# Editing an antibody against an NfeD-like protein

The target was an NfeD-like C-terminal domain-containing protein from Mycobacteriales: MSDASVIGCVGTLIVATRGADGPGEVILSVRGTREAFLARSDEPLPKGTNVLVVGVRGARTVIVEPWTQMVATELFS

The starting binder was an antibody Fv with a heavy chain (HC) and a light chain (LC): VH: QVQLVQSGAEVKKPGASVKVSCKAFGYTFTKYFIHWVRQAPGQGLEWVGWIYPNNGYTNYAQKFQGRVTMTRDTSISTAYMELSRLRSDDTAVYYCARMRPGRPAFDIWGQGTMVTVSS VL: DIQMTQSPSSVSASVGDRVTIACRASESIGTWLNWYQQRPGKAPQLLIYAASNLQSGVPSRFSGSGSGTDFTLTINSLQPEDFATYYCQQTLQFPTTFGGGTKLEIK

Predicted starting complex, target first:
Amino acid sequence: MSDASVIGCVGTLIVATRGADGPGEVILSVRGTREAFLARSDEPLPKGTNVLVVGVRGARTVIVEPWTQMVATELFS
Amino acid sequence: QVQLVQSGAEVKKPGASVKVSCKAFGYTFTKYFIHWVRQAPGQGLEWVGWIYPNNGYTNYAQKFQGRVTMTRDTSISTAYMELSRLRSDDTAVYYCARMRPGRPAFDIWGQGTMVTVSS
Amino acid sequence: DIQMTQSPSSVSASVGDRVTIACRASESIGTWLNWYQQRPGKAPQLLIYAASNLQSGVPSRFSGSGSGTDFTLTINSLQPEDFATYYCQQTLQFPTTFGGGTKLEIK
Repeated sequence: MSDASVIGCVGTLIVATRGADGPGEVILSVRGTREAFLARSDEPLPKGTNVLVVGVRGARTVIVEPWTQMVATELFS
Repeated sequence: QVQLVQSGAEVKKPGASVKVSCKAFGYTFTKYFIHWVRQAPGQGLEWVGWIYPNNGYTNYAQKFQGRVTMTRDTSISTAYMELSRLRSDDTAVYYCARMRPGRPAFDIWGQGTMVTVSS
Repeated sequence: DIQMTQSPSSVSASVGDRVTIACRASESIGTWLNWYQQRPGKAPQLLIYAASNLQSGVPSRFSGSGSGTDFTLTINSLQPEDFATYYCQQTLQFPTTFGGGTKLEIK
């Protein structure tokens, strides 16, 4: 499976990301199969954060953004 | 103020392609997804896909995979959707809409672009 | 894919009435549901995000409720400008999907 096929998938971090200091790990559902990928993000994100795959970097590494439901007062948290 | 302005109506023959533009004003273009949604006359809303202008990556609805291409030019804050091999059931108003990652809702929509496909 | 079913498909009501519109998801979507209003000839406009939160500038006569699979949009004291078509949308996952719409007409 090409890494690009995971763009648009939502998943949950099982290992926190550390921003510039290193990747975490995310579990994604890919055509009904749950698979682990390395996950990178600009800001550190804790384990358990829901994320959207917005890009790919090489083999089995995804770029993620938080995929949350922020209300107005939480836009910067 | 904050707005999305789309290109004008298009009339096309079956088999042709159409490219619709969506220019963003009043906000940081690279921080928001641009979604494309279409609406056939008298019908509901159908999601076509998104582009993330930050990096140019895209995600398309399966029914458009292979016929749609979404691109952007960050220097002019503009997103594009090109649909190829047009057929009569592609006749619709095509909307662009923005979405920020932390609030998955389409809070600003373009005015829509009517694309008519007729022989 | 998650299917969204709206009911009714149309409703006739008078100014001042209270109207409710239902939306049902084919599987649980938590609170990942939005409501949009579309006036004839215009683009949709966001009313409600995350099931129950009013978008900035939306009158308080609009409210949303529900979680899981069943959701409701309520309009208290209907105004002339509220005659439009209303769509629900799930955003839990892509492809994001919309309900079929509910057309609200003046009686």

Numbering runs sequentially along each chain, without an antibody scheme. All structures and changes in binding were predicted, and none was measured.

The site combined hydrophobic side chains with exposed backbone. Target Ile7, Leu52 and Val54 formed a nonpolar patch, covered by HC Phe33, Trp50, Tyr52 and Tyr57. The target loop from Trp67 onward met the third HC loop and the LC through packing and hydrogen bonds. Each round edited the baseline, meaning the best design so far.

## Round 1

With tyrosine in place of HC Arg100, predicted affinity increased, and the edit entered the baseline. Both side chains only grazed target Leu75. Next door, however, HC Pro101 gained packing against target Trp67, and the HC Gly102 backbone gained a hydrogen bond to target Thr68. The benefit was probably indirect, through a better-seated loop.

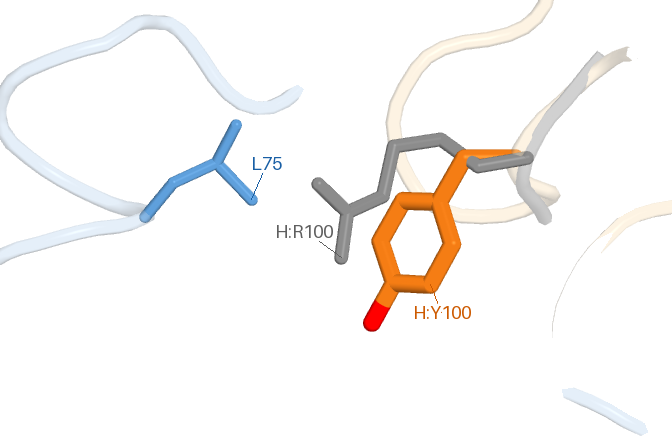
Tyrosine (orange) in place of HC Arg100 (gray), with target Leu75 (blue). Each close-up shows one of several predicted models, with close polar atoms joined by dashes; a bond that most other predictions lack is treated as absent in the text.

## Round 2

Phenylalanine went in place of both HC Tyr57 and LC Trp32, and the modelled interface deteriorated, so neither edit was kept. HC Phe57 retained its packing but had no hydroxyl to bond with the target Val56 backbone. LC Phe32 lost contact with target Thr68 and the hydrogen bond to Gln69. Each edit preserved an aromatic ring while removing a polar group, and either may have been responsible.

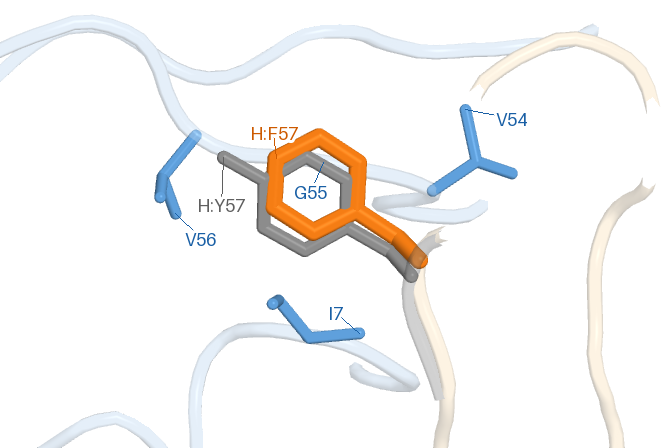
Phenylalanine in place of HC Tyr57, with target Ile7, Val54, Gly55 and Val56.

## Round 3

Aspartate in place of HC Phe33, with lysine in place of LC Leu92, decreased predicted affinity sharply. In the baseline, which stood, HC Phe33 covered target Leu52 and Val54, and the LC Leu92 backbone bonded to target Trp67. The variant could not be placed reliably, leaving its contacts unknown. Burying a charge against nonpolar residues was a plausible cost.

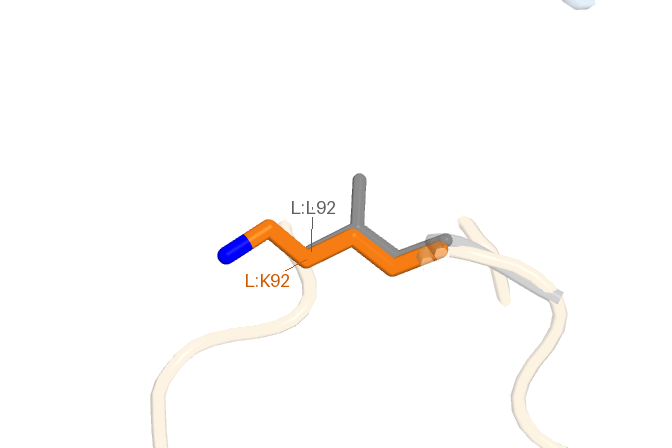
Lysine in place of LC Leu92, laid onto the baseline's pose, with no target residue near enough to draw.

## Round 4

Given methionine in place of HC Tyr100 and phenylalanine in place of LC Leu92, the modelled interface deteriorated. Methionine lay against target Leu75 more fully than tyrosine had. LC Phe92, though, only brushed target Val10 and Trp67, without the earlier backbone hydrogen bond, and LC Trp32 lost its bond to target Gln69. The added packing apparently did not compensate, and both edits were dropped.

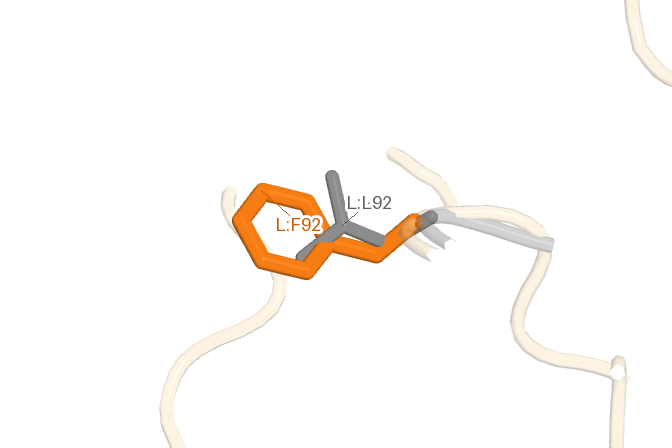
Phenylalanine in place of LC Leu92, with no target residue near enough to draw.

## Round 5

This round put leucine in place of HC Arg103 and threonine in place of LC Ala50. Predicted affinity decreased greatly, and the baseline stood. Leucine rested against target Ala72 and Leu75 but gave up arginine's hydrogen bond to the target Met70 backbone. Threonine, like alanine, contacted target Gln69, although LC Trp32 lost its bond there. LC Tyr49 gained one to the target Ala72 backbone. Arginine's ability to donate hydrogen bonds to exposed carbonyls may have been the main loss.

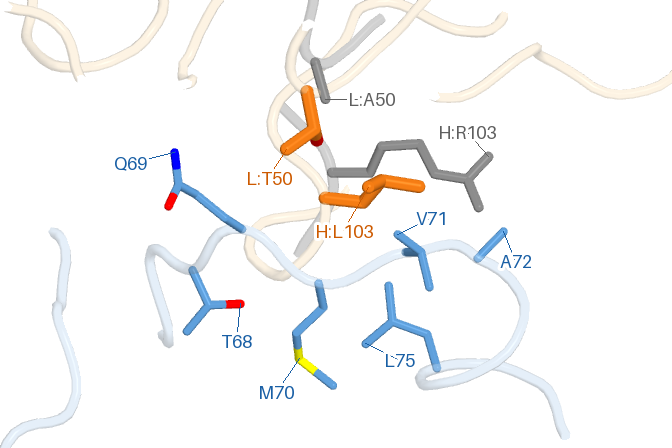
Leucine in place of HC Arg103 and threonine in place of LC Ala50, with target Thr68 through Ala72 and Leu75.

## Round 6

With glutamine in place of LC Thr31 and arginine in place of LC Thr91, the modelled interface deteriorated severely. LC Thr31 had bonded to target Gln69 through backbone and side chain, whereas glutamine merely skimmed target Val71. Arginine, like the threonine before it, made little contact. The bonds from HC Gly102 to target Thr68 and from HC Arg103 to target Met70 also vanished, suggesting that longer side chains had disturbed the target loop's fit. Neither was kept.

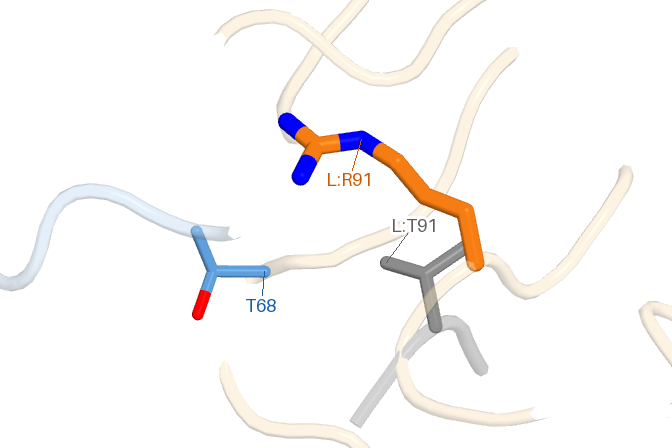
Arginine in place of LC Thr91, with target Thr68.

## Round 7

Alanine in place of HC Phe33 and leucine in place of HC Gly102 brought a large decrease in predicted affinity and were discarded. Phenylalanine had covered target Leu52 and Val54, while glycine's backbone had bonded to target Thr68 and Met70. No dependable arrangement emerged for the variant. Alanine may have been too small to fill the space, but the effect of leucine could not be separated.

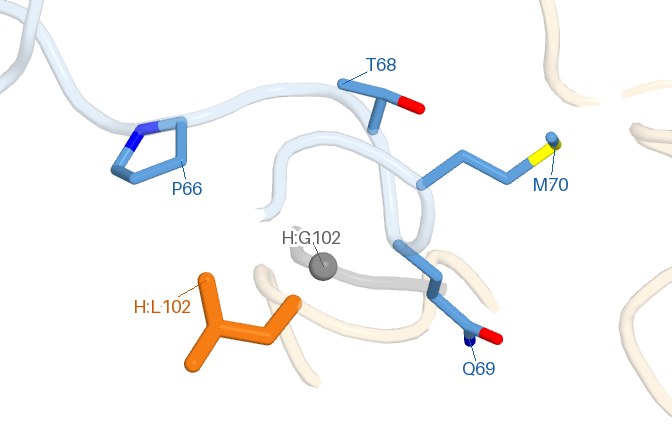
Leucine in place of HC Gly102, with target Pro66, Thr68, Gln69 and Met70.

## Round 8

Tyrosine in place of HC Arg103 was paired with lysine in place of LC Leu92, and predicted affinity decreased. Tyrosine only grazed the target loop, losing arginine's bond to the target Met70 backbone and its contact with Leu75. LC Lys92 lacked the backbone bond to target Trp67, and HC Tyr57 slipped off target Val54. Neither new side chain seemed to replace what was lost, and the baseline remained.

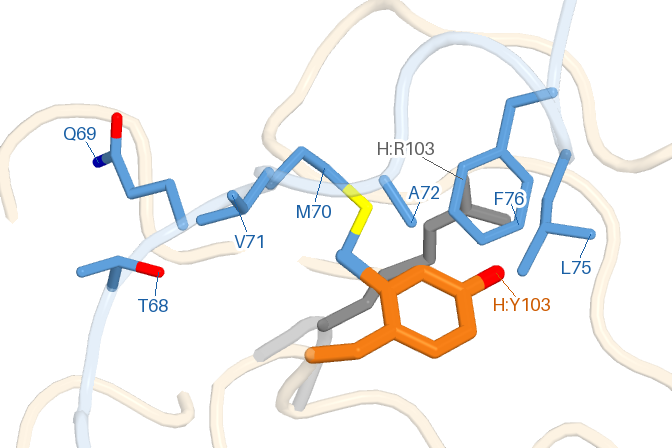
Tyrosine in place of HC Arg103, with target Thr68 through Ala72, Leu75 and Phe76.

## Round 9

After leucine went in place of HC Trp50 and tyrosine in place of LC Thr31, the modelled interface deteriorated greatly, and both were set aside. Tryptophan had lain against target Ile7, and threonine had bonded to target Gln69. The variant's position was too uncertain to read contacts from. Losing a broad ring or crowding a small polar site could each have contributed.

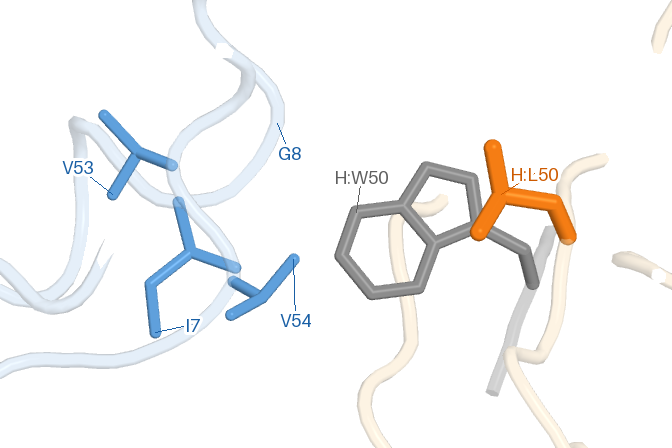
Leucine in place of HC Trp50, with target Ile7, Gly8, Val53 and Val54.

## Round 10

Tryptophan in place of HC Tyr52 and arginine in place of HC Gly102 improved the modelled interface, and both joined the baseline. Tryptophan kept the packing against target Val54 and Glu65, though not the hydrogen bond to Glu65. Arginine preserved the backbone bond with target Met70, lost that to Thr68, and added packing against Pro66 and Met70. HC Trp50 also reached target Val54. Extra buried surface from either edit may explain the gain. HC Pro101 lost contact with target Trp67, as in several unfavorable rounds, so that loss alone was a poor guide.

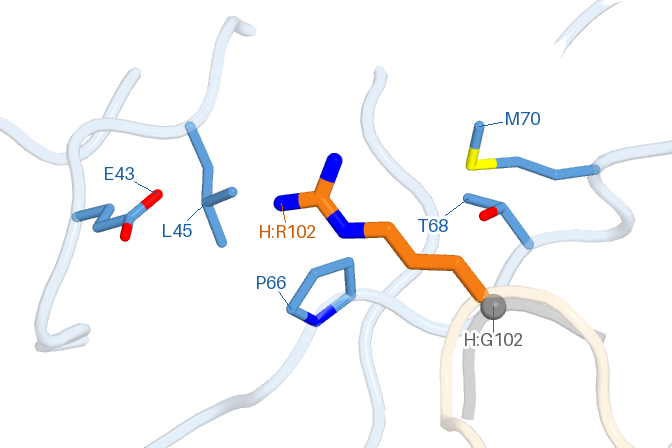
Arginine in place of HC Gly102, with target Glu43, Leu45, Pro66, Thr68 and Met70.

## Round 11

With valine in place of HC Trp50 and threonine in place of HC Asn59, predicted affinity decreased steeply, and the baseline held. Tryptophan had spanned target Ile7 and Val54, but valine made no lasting contact. Asparagine and threonine both only brushed target Ile7 and Gly8. The missing ring was therefore the likelier cause, since valine is too short to cover the same surface.

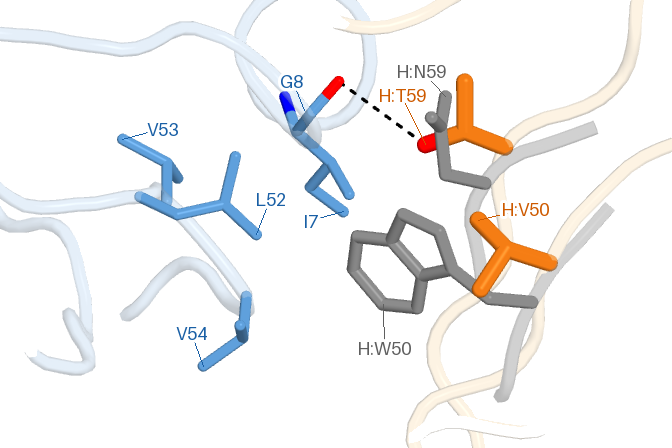
Valine in place of HC Trp50 and threonine in place of HC Asn59, with target Ile7, Gly8 and Leu52 through Val54.

## Round 12

Aspartate in place of HC Trp52 made the modelled interface deteriorate sharply and was not retained. Tryptophan had rested on target Val54 and Glu65, while the variant had no trustworthy placement. Here a single edit was responsible, probably because it removed the aromatic surface shared by tyrosine and tryptophan and brought a negative charge near target Glu65.

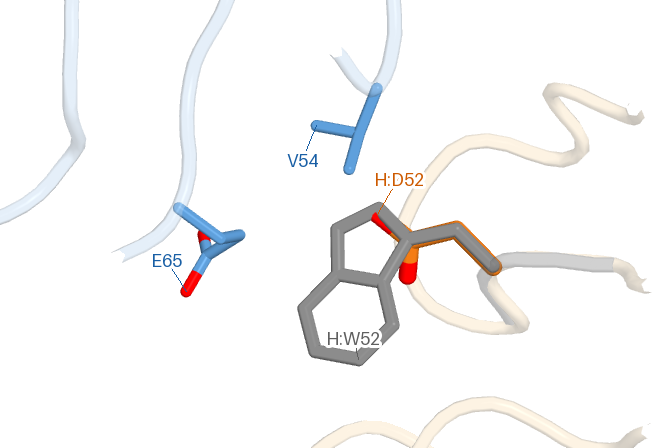
Aspartate in place of HC Trp52, laid onto the baseline's pose, with target Val54 and Glu65.

## Round 13

Leucine in place of HC Phe33 came with methionine in place of HC Phe106. Predicted affinity increased, and both were carried forward. Leucine contacted target Trp67 instead of Leu52 and Val54, while HC Trp50 extended onto target Leu52 and HC Asn59 settled against target Ile7 and Gly8. Neither residue at HC position 106 touched the target steadily. The slimmer hydrophobic side chains may have allowed closer packing, outweighing the hydrogen bonds lost from LC Trp32 to target Gln69 and from LC Leu92 to target Trp67.

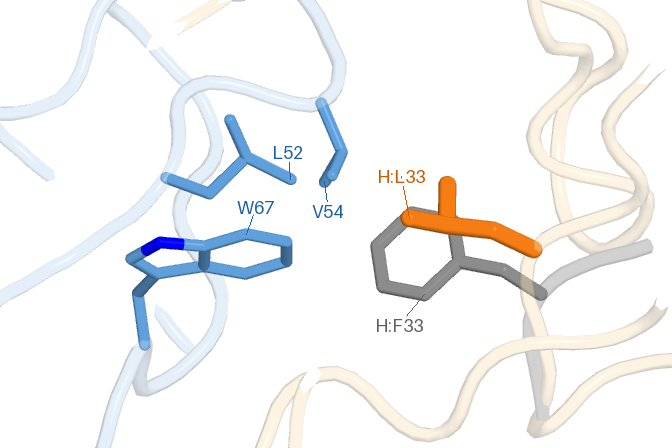
Leucine in place of HC Phe33, with target Leu52, Val54 and Trp67.

## Round 14

With glutamine in place of HC Pro104 and aspartate in place of LC Asn53, the modelled interface deteriorated greatly, leaving the baseline unchanged. Glutamine kept proline's packing against target Trp67 and added hydrogen bonds to it and the Thr68 backbone. LC position 53 still only grazed target Val71. However, HC Leu33 lost target Trp67, and HC Arg103 lost a bond to the target Val71 backbone. Proline's rigidity may have been worth more than the new bonds, although the added charge could also have hurt.

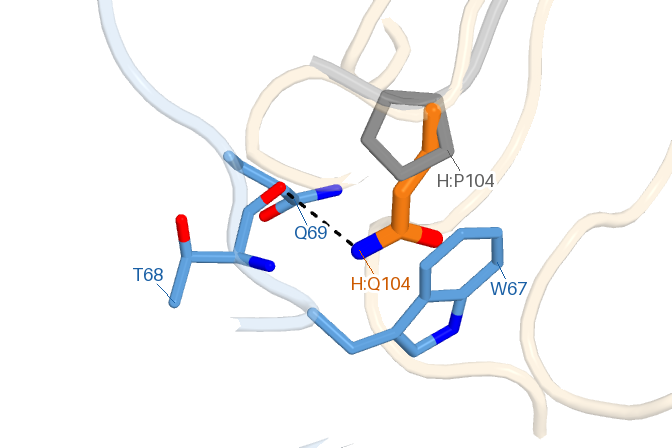
Glutamine in place of HC Pro104, with target Trp67, Thr68 and Gln69.

## Round 15

Valine in place of LC Ala50 left predicted affinity about level, so alanine stayed. Valine kept the contact with target Gln69 and reached Val71, and LC Trp32 regained its bond to target Gln69. The contacts did not explain why no benefit followed.

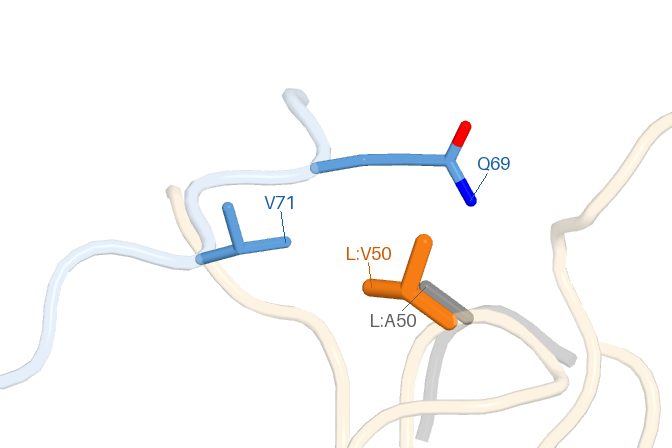
Valine in place of LC Ala50, with target Gln69 and Val71.

## Round 16

With asparagine in place of HC Thr28, the modelled interface was essentially unchanged, and the edit was not adopted. Threonine had only skimmed target Ser77, and asparagine made no persistent contact, so this peripheral position probably had little to lose.

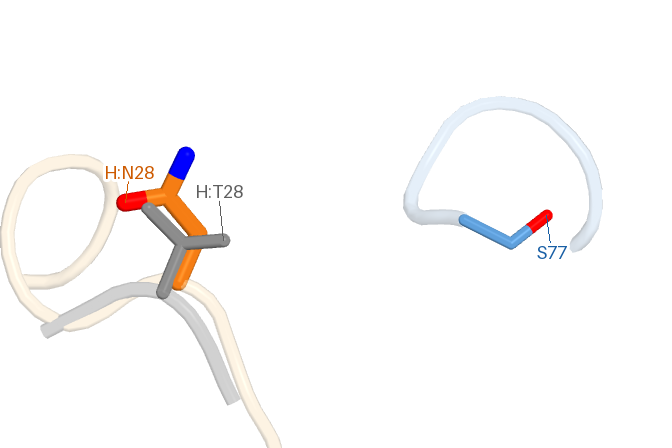
Asparagine in place of HC Thr28, with target Ser77.

## Round 17

Valine in place of HC Trp50 and leucine in place of HC Tyr57 decreased predicted affinity greatly, and neither was kept. Tryptophan had covered target Ile7, Gly8, Leu52 and Val54. Tyrosine had lain over target Ile7, Gly55 and Val56 and bonded to the Val56 backbone. The variant could not be positioned with confidence, plausibly because so much aromatic cover was gone.

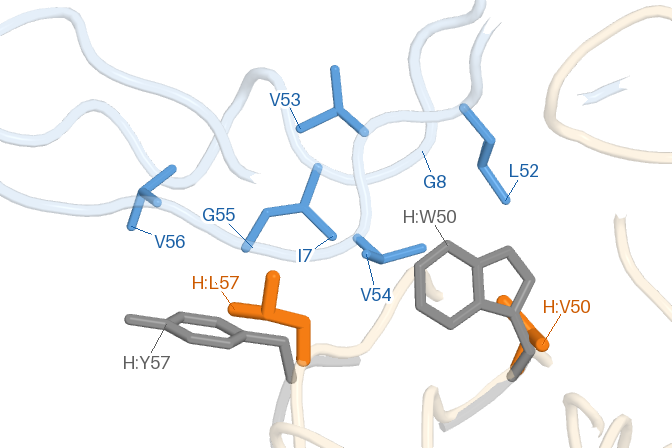
Valine in place of HC Trp50 and leucine in place of HC Tyr57, laid onto the baseline's pose, with target Ile7, Gly8 and Leu52 through Val56.

## The resulting design

The best design overall came from round 13: VH: QVQLVQSGAEVKKPGASVKVSCKAFGYTFTKYLIHWVRQAPGQGLEWVGWIWPNNGYTNYAQKFQGRVTMTRDTSISTAYMELSRLRSDDTAVYYCARMYPRRPAMDIWGQGTMVTVSS VL: DIQMTQSPSSVSASVGDRVTIACRASESIGTWLNWYQQRPGKAPQLLIYAASNLQSGVPSRFSGSGSGTDFTLTINSLQPEDFATYYCQQTLQFPTTFGGGTKLEIK

It differed from the start by HC Leu33, Trp52, Tyr100, Arg102 and Met106, and its predicted affinity was far higher. Its confidently modelled complex also showed HC Tyr100 against target Glu74, a salt bridge from HC Arg102 to target Glu43, and HC Arg103 bonding to the backbone of target Met70, Val71 and Ala72.

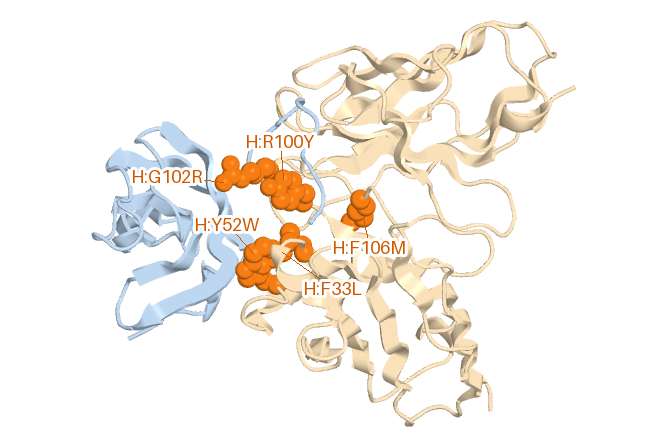
The whole final complex, with the target pale blue, the binder pale orange and side chains that differ from the start as orange spheres.

## What this target wants from a binder

Around target Ile7, Leu52 and Val54, the predictions favored broad aromatic side chains: HC Trp50, Trp52 and Tyr57, with HC Tyr57, Asn55 and Asn59 bonding to target backbone. They favored a moderately large hydrophobic residue at HC position 33, where leucine joined HC Met99, HC Pro104, LC Trp32 and LC Phe94 around target Trp67.

Along the target loop, they favored tyrosine at HC position 100, arginines at HC positions 102 and 103 for reach and polar contacts, proline at HC position 104, and small, polar LC Thr31 beside target Gln69.

They disfavored aspartate beside the nonpolar patch, shrinking HC Trp50, and replacing HC Arg103, HC Pro104 or LC Leu92, even when new contacts appeared. Most of these preferences were inferred from paired edits; only tyrosine at HC position 100 and the penalty for aspartate at HC position 52 were isolated.